# A minibinder against bacterial tRNA-specific adenosine deaminase

The starting design was an 85-residue minibinder set along a strand of bacterial tRNA-specific adenosine deaminase. All structures and binding effects described here, however plausible, were computed rather than measured.

Target sequence: MLERALRLARHCARAGEVPVGAVVYRGDSIVAEAANARERDSDPTAHAEVVALRDAGRRAGSWRLDECRMAVTLEPCPMCAGALVNARLGRLVFAAHDPKAGACGSLYEIPIDPRLNHRLPVVGGVLALRAAAQLRGFFRSRRRNAGSEDQTAVRDHGPRSPARA

Starting design: DFKNEKLLLTILLISPSSGKSFSLKIFADKKGNFSRVELRDENGKPLKFSKKMKKDLRKIIKKLLKKGDFTKDDYEIAMQVVKDN

The predicted pose of the binder on its target:
């Protein structure tokens, strides 16, 4: 399932979204899947996890997703980790850690906080290099496109010789 | 301290028998070499690996590989940490 989440993340990058993908599944069956959608929906809370959980609840006909698991390409932030707890999600696997905002190991451990009324096991760091490469590629592409637009104008239609060095 | 280390693997667990939770975190240095492991109980107190815990962790790591949740490289790193502690 995490490989599928990585494919979702790659596709949303083309639309200008931060490349995060999430898959909600039960056994071998996909219940819902989403990519980051903040730009698409003009919604500051439309992280891949939240969108996928909302879709899963609608399709299952229930707000409780305790038989479900999630695979997500980036460590959930505090908002998303809380949403997993509210959904009663059964398990989480994630790829890249988020040292700045991660709430599932990096900054906090919300999924196993004993003060909460639901806790879930977590495994993070799975396929982390692939997920991190997608994120780095996205942010590097944004900086280059903002700074180098005029260099992509059609090169002279005439030939260029090495002597132009 | 985390400034010089990168979090490589996180495993958060809840014991089905006791309801207690604990965390395992594996760190690499900036060069990608193993740096250290952190095992903490529900109160954040460091724990030492026991023979039973090592056996349970090996089972979990093997299941993660079989389910495709681990790469071969992730599996080898995690198994080496269990061996060395």
């Amino acid at each position: 399932m995490l490989e599928r989440a990585l494919r979702l993340a790659r596709h949303c990058a083309r639309a200008g979204e931060v490349p995060v993908g999430a898959v909600v599944y039960r056994g071998d069956s996909i219940v819902a899947e989403a990519a980051n959608a903040r730009e698409r929906d003009s919604d500051p809370t439309a992280h891949a996890e939240v969108v996928a959980l909302r879709d899963a609840g609608r399709r299952a006909g229930s707000w409780r997703l305790d038989e479900c698991r999630m695979a997500v390409t980036l460590e959930p932030c505090p908002m998303c980790a809380g949403a997993l707890v509210n959904a009663r999600l059964g398990r989480l696997v994630f790829a890249a850690h988020d040292p700045k905002a991660g709430a599932c190991g990096s900054l906090y451990e919300i999924p196993i906080d004993p003060r909460l009324n639901h806790r879930l096991p977590v495994v993070g760091g799975v396929l982390a290099l692939r997920a991190a490469a997608q994120l780095r590629g996205f942010f590097r592409s944004r900086r280059r496109n903002a700074g180098s637009e005029d260099q992509t104008a059609v090169r002279d239609h005439g030939p260029r010789s090495p002597a132009r060095a | 301290d985390f400034k010089n280390e990168k979090l490589l693997l996180t495993i958060l667990l809840i014991s089905p028998s006791s309801g207690k939770s604990f965390s395992l975190k594996i760190f690499a240095d900036k060069k990608g070499n193993f740096s250290r492991v952190e095992l903490r109980d529900e109160n954040g107190k460091p724990l030492k690996f026991s023979k039973k815990m090592k056996k349970d962790l090996r089972k979990i790591i093997k299941k993660l590989l079989k389910k495709g949740d681990f790469t071969k490289d992730d599996y080898e790193i995690a198994m080496q940490v269990v061996k060395d502690n």

The binder's first strand paired with the target through backbone hydrogen bonds, from Thr10 to target Gly124 and from Leu12 to target Val122. At one end, binder Leu7 lay against target His97; at the other, binder Ile14 met target Ile112, Arg119, Leu120 and Pro121. From the second strand, Ser23 and Lys25 engaged target Glu109. Binder Glu42 formed a salt bridge with target Arg119, while binder Leu64, Phe70 and Thr71 covered target Val123, Val126 and Leu127.

## 1. Leu12Tyr/Lys25His/Asp74Leu

If tested, Leu12Tyr/Lys25His/Asp74Leu was expected to come out far behind the starting design, which remained the current lead. Leu12 had nestled against target Glu109, Ile112 and Val122, and Lys25 had paired with that glutamate. A bulky ring and a shorter, mostly neutral histidine may have disrupted this patch, but the variant could not be placed reliably on the target.

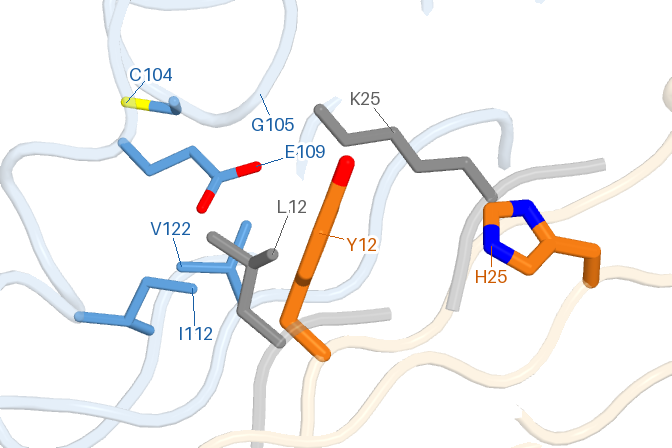
Leu12Tyr and Lys25His near target Glu109, Ile112 and Val122, with old side chains gray, new ones orange and target residues blue. Each close-up shows one of several predicted models, with close polar atoms joined by dashes; the text goes by what most predictions agree on, which may be fewer bonds.

## 2. Leu9Ser/Lys25Asn

The Leu9Ser/Lys25Asn variant showed reduced predicted binding and was set aside. Ser9, on the first strand, gained a hydrogen bond to the backbone of target Gly124. Asn25, however, lost lysine's salt bridge to target Glu109 and its hydrogen bond to target Gly105. The loss of reach and charge probably outweighed the new bond.

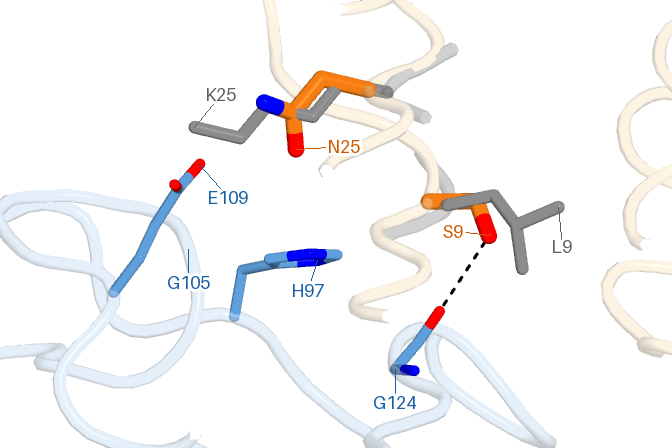
Lys25Asn and Leu9Ser with target His97, Gly105, Glu109 and Gly124.

## 3. Leu13Asp/Asp74Asn

In the Leu13Asp/Asp74Asn variant, modelled binding was far stronger than in the current lead, and both swaps were carried forward. Position 13, on the first strand, and position 74, on the second helix, only grazed the target before and after. Asp13 now lay near target Arg91, a plausible charge match. Elsewhere, binder Leu7, Leu9 and Thr10 gained packing while Ile14 lost some. These changes did not fully explain so large a gain or assign it to either swap.

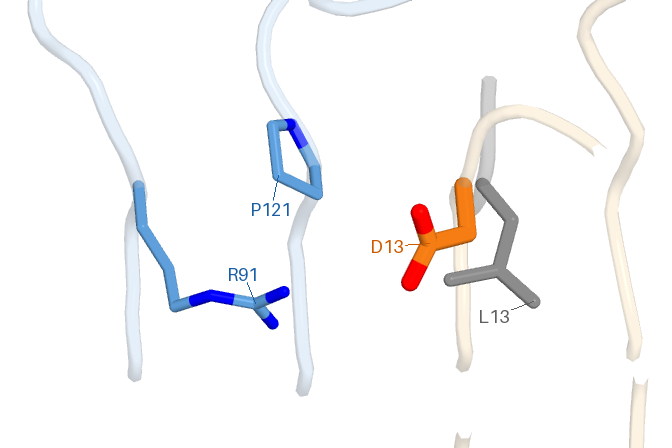
Leu13Asp beside target Arg91 and Pro121.

## 4. Leu7Asn/Thr10Phe

As for Leu7Asn/Thr10Phe, the binder ended up binding far worse in the prediction, and the current lead stood. Both original first-strand residues had packed against and hydrogen-bonded to target His97. No dependable bound arrangement emerged for the variant. Asparagine offered less nonpolar surface, and phenylalanine, lacking threonine's hydroxyl, may also have crowded the paired strands.

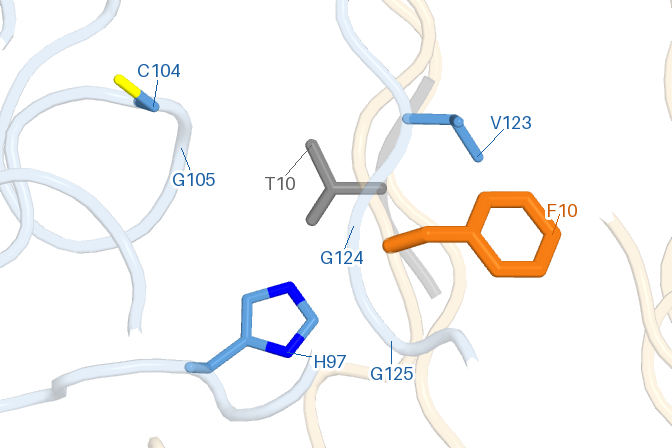
Thr10Phe laid onto the earlier design's pose, near target His97, Cys104 and Gly124.

## 5. Leu12Ile/Asn74Asp

Leu12Ile/Asn74Asp, compared with the current lead, was predicted to reduce affinity and was dropped. Ile12 kept the backbone pairing with target Val122 but lost leucine's contacts with target Cys104 and Glu109, suggesting that branching nearer the backbone filled the site less well. Asp74 remained at the margin, although its restored charge may also have mattered.

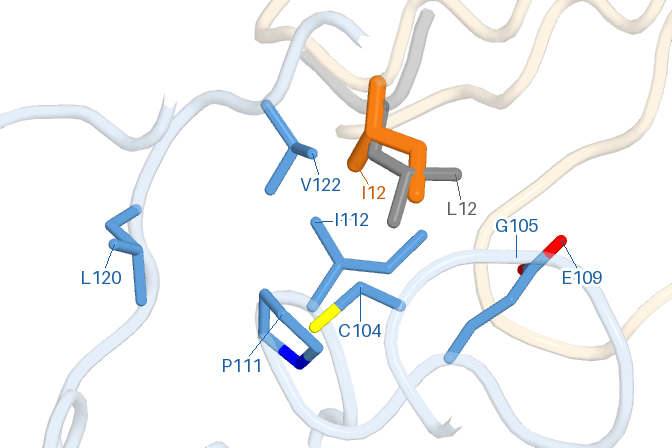
Leu12Ile among target Cys104, Glu109, Ile112 and Val122.

## 6. Leu7Ile/Leu9Lys/Thr71Ile

The computed outcome for Leu7Ile/Leu9Lys/Thr71Ile, against the current lead, was a loss, and none of the swaps was kept. Ile7 held target His97 but released target Ser106, and binder Lys25 stopped packing against target Glu109. A new hydrogen bond from Lys9 to the backbone of target Gly125 apparently did not compensate. Ile71, in a loop, only brushed target Leu127.

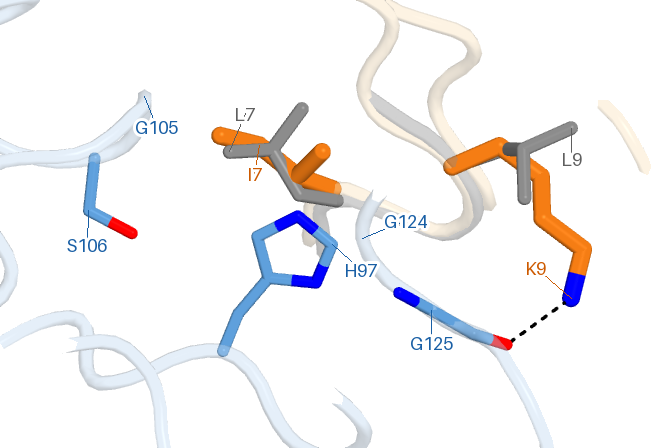
Leu7Ile and Leu9Lys with target His97, Ser106 and Gly125.

## 7. Ser23Ala/Ile61Tyr

If tested, Ser23Ala/Ile61Tyr was expected to come out level with the current lead, which was retained. Ala23 gave up the hydrogen bond to target Glu109, while position 61, on the first helix, made no lasting target contact in either form. The serine's bond therefore seemed dispensable, perhaps because Lys25 still engaged the same glutamate.

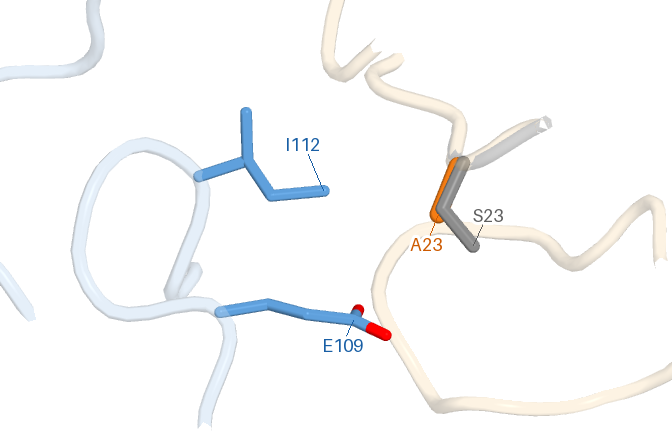
Ser23Ala beside target Glu109 and Ile112.

## 8. Leu9His/Lys25Gln/Asn74Leu

The Leu9His/Lys25Gln/Asn74Leu variant showed greatly reduced predicted binding and was discarded. Gln25 preserved the hydrogen bond to target Gly105 but, being neutral, could not form the salt bridge to target Glu109. His9 lost the packing against target Gly125, Leu74 had no stable partner, and binder Glu42 lost its bridge to target Arg119. Weaker charge pairing was probably part of the cost.

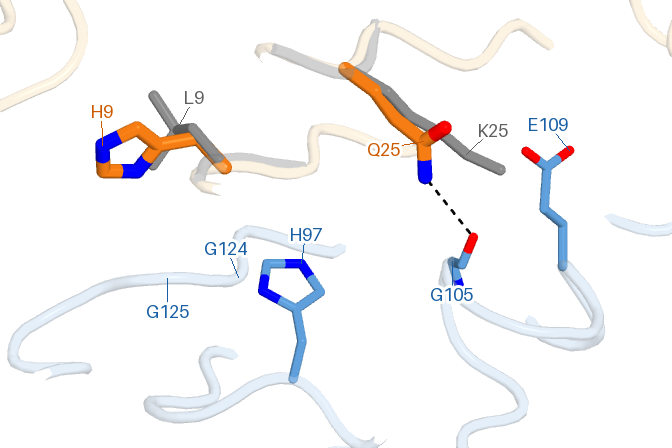
Lys25Gln and Leu9His with target His97, Gly105, Glu109 and Gly125.

## 9. Ile11Trp/Ile14Leu/Phe22Arg

In the Ile11Trp/Ile14Leu/Phe22Arg variant, modelled binding was far weaker than in the current lead, which stayed in place. Trp11 gained packing against target Val123, but Leu14 and binder Gly19 both lost hold of target Arg119. Phe22, on the second strand, had scarcely met the target, so arginine there may have acted by disturbing the binder's own fold.

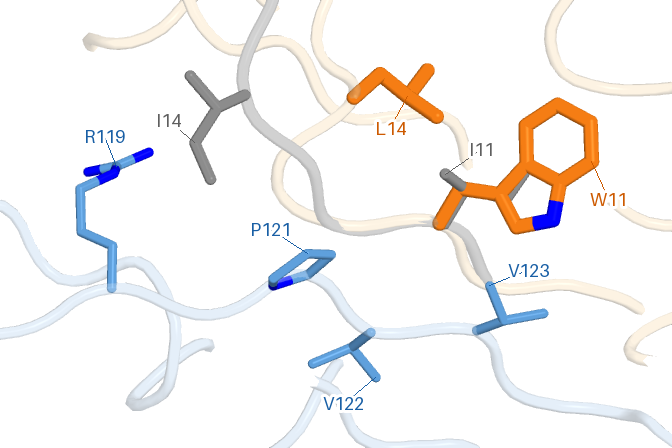
Ile11Trp and Ile14Leu along target Arg119, Pro121, Val122 and Val123.

## 10. Ile14Pro/Lys25His/Leu64Gln

As for Ile14Pro/Lys25His/Leu64Gln, predicted binding ended up far worse, and the swaps were abandoned. The binder shifted on the target. Pro14 touched more of the target loop around Arg119, but His25 made a hydrogen bond to target Glu109 in place of the salt bridge, and Gln64, on the first helix, left target Val123. Proline, having no backbone NH, may also have distorted the first strand.

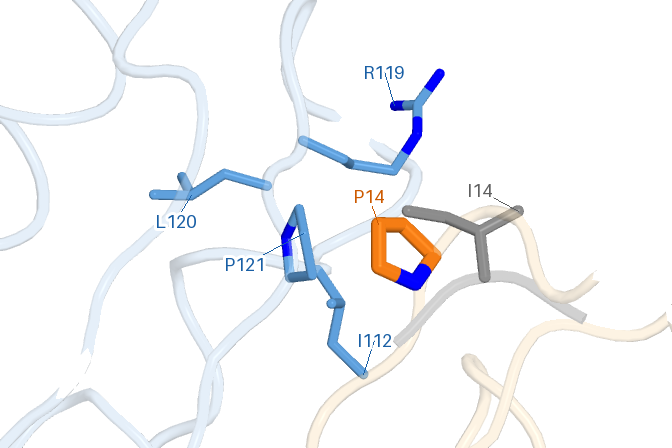
Ile14Pro with target Ile112, Arg119, Leu120 and Pro121.

## 11. Leu8Ile/Ile11Phe/Ser21Phe

Leu8Ile/Ile11Phe/Ser21Phe was predicted to roughly preserve affinity and did not displace the current lead. Phe21, on the second strand, traded serine's hydrogen bond to target Arg119 for broader packing across target Ile112, Arg119, Leu120 and Pro121. Phe11 reached target Val123, while Ile8 stayed peripheral. Losses elsewhere, including binder Gly19's hydrogen bond to target Arg119, may have offset the added surface.

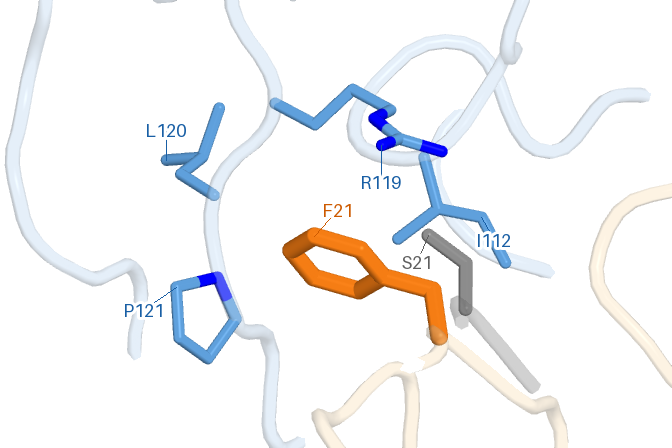
Ser21Phe with target Ile112, Arg119, Leu120 and Pro121.

## 12. Ser21Trp/Phe34Ile/Phe70Leu

The computed outcome for Ser21Trp/Phe34Ile/Phe70Leu was a gain, and this variant became the current lead. Trp21 spread over target Ile112, Arg119, Leu120 and Pro121, whose nonpolar portions plausibly suited a broad indole ring. In the binder's loops, Ile34 stayed clear of the target, and Leu70 kept target Val123 but lost Val126. Tryptophan was the likeliest contributor, though it was not tested alone, and phenylalanine had reached the same residues without a net gain.

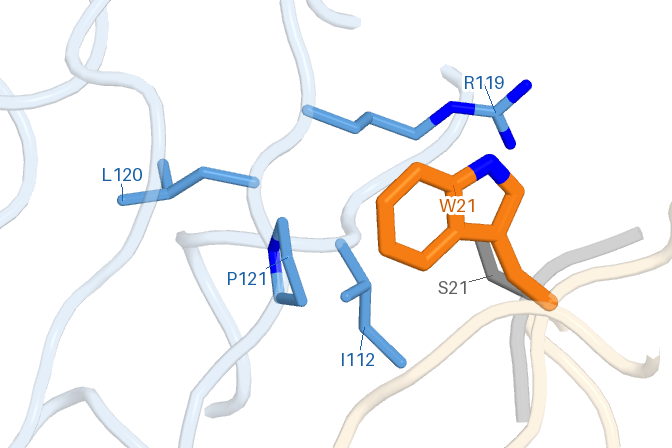
Ser21Trp with target Ile112, Arg119, Leu120 and Pro121.

## 13. Asp13Leu/Gly44Ser/Asn74Asp

If tested, Asp13Leu/Gly44Ser/Asn74Asp was expected to come out behind the current lead, so it was not adopted. Asp13 had by now formed a salt bridge with target Arg91; leucine lost it and kept only the packing against target Pro121. Loop residue Ser44 and helical Asp74 made glancing contacts. The result supported keeping Asp13 and Asn74 without separating their effects.

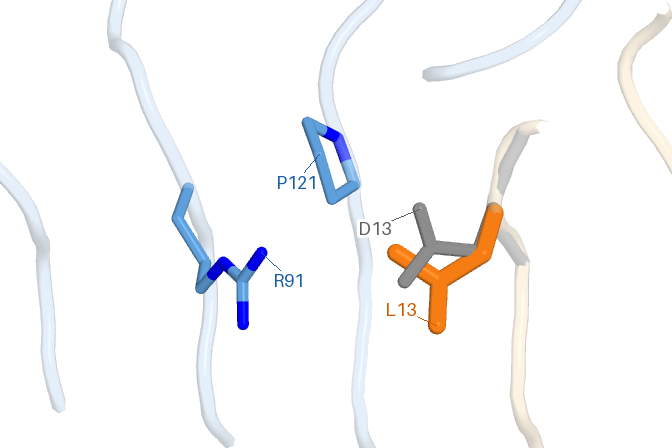
Asp13Leu beside target Arg91 and Pro121.

## 14. Ile11Val/Asp69Gln

The Ile11Val/Asp69Gln variant showed essentially unchanged predicted binding, and the current lead was kept. Val11, like isoleucine, only skimmed target Val122 and Val123. Binder Gln69 gave up aspartate's salt bridge with target Arg69 and its packing against target Val93. That loop contact seemed to contribute little, as is common for charge pairs open to water.

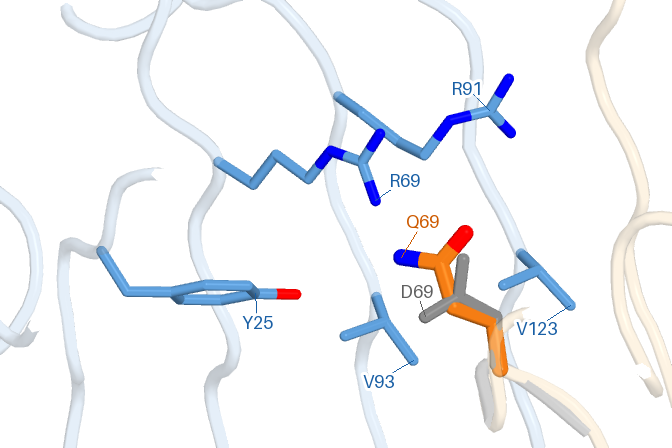
Binder Asp69Gln near target Tyr25, Arg69, Arg91 and Val93.

## 15. Thr10Val/Ile11Glu

In the Thr10Val/Ile11Glu variant, modelled binding was far weaker than in the current lead, and neither swap was retained. No trustworthy placement was obtained, leaving the cause uncertain. Valine resembled threonine in shape but had no hydroxyl to offer target His97, while glutamate would have brought a charge near the nonpolar target Val122 and Val123.

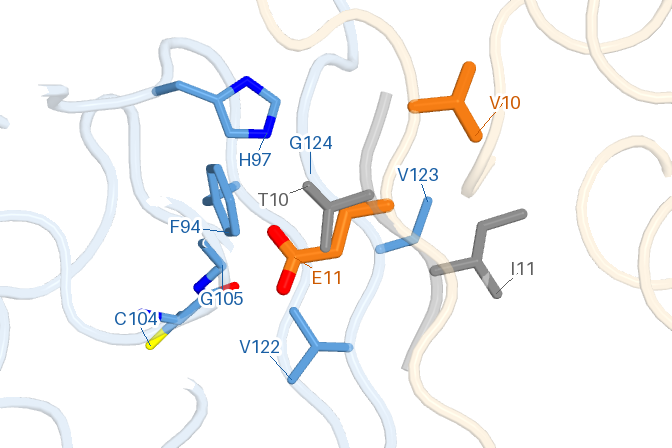
Thr10Val and Ile11Glu laid onto the earlier design's pose, near target His97, Val122, Val123 and Gly124.

## What the target wants from a binder

The best design overall came from trial 12 and differed from the start by Leu13Asp/Ser21Trp/Phe34Ile/Phe70Leu/Asp74Asn. It was predicted to bind far better than the starting design, with a confidently modelled interface.

Final design: DFKNEKLLLTILDISPSSGKWFSLKIFADKKGNISRVELRDENGKPLKFSKKMKKDLRKIIKKLLKKGDLTKDNYEIAMQVVKDN

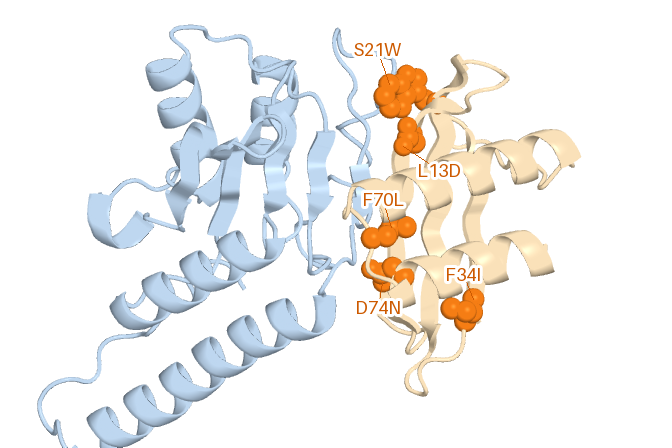
The final complex, with the target pale blue, the binder pale orange and side chains that differ from the start as orange spheres.

The predictions favored a binder strand paired with target Val122 and Gly124, carrying leucine at position 7 and threonine at 10 against target His97, and leucine at 12 against target Glu109, Ile112 and Val122. Around this strand they favored a long, positive lysine at 25 for target Glu109, aspartate at 13 near target Arg91, tryptophan at 21 over target Ile112 and Pro121, and neutral asparagine at 74. Leucines at 64 and 70 supplied nonpolar cover for target Val123. The polar contacts of binder Ser23 and Asp69 appeared optional.

The predictions disfavored removing the charge at binder position 25, replacing Thr10, and reshaping Leu7, Leu12 or Ile14, even by exchanging leucine and isoleucine. Variants with a charge at 11 or 22 also fared poorly. Because every trial combined swaps, these preferences remained inferences, firmest where different replacements at one position repeatedly accompanied a loss, as at Lys25.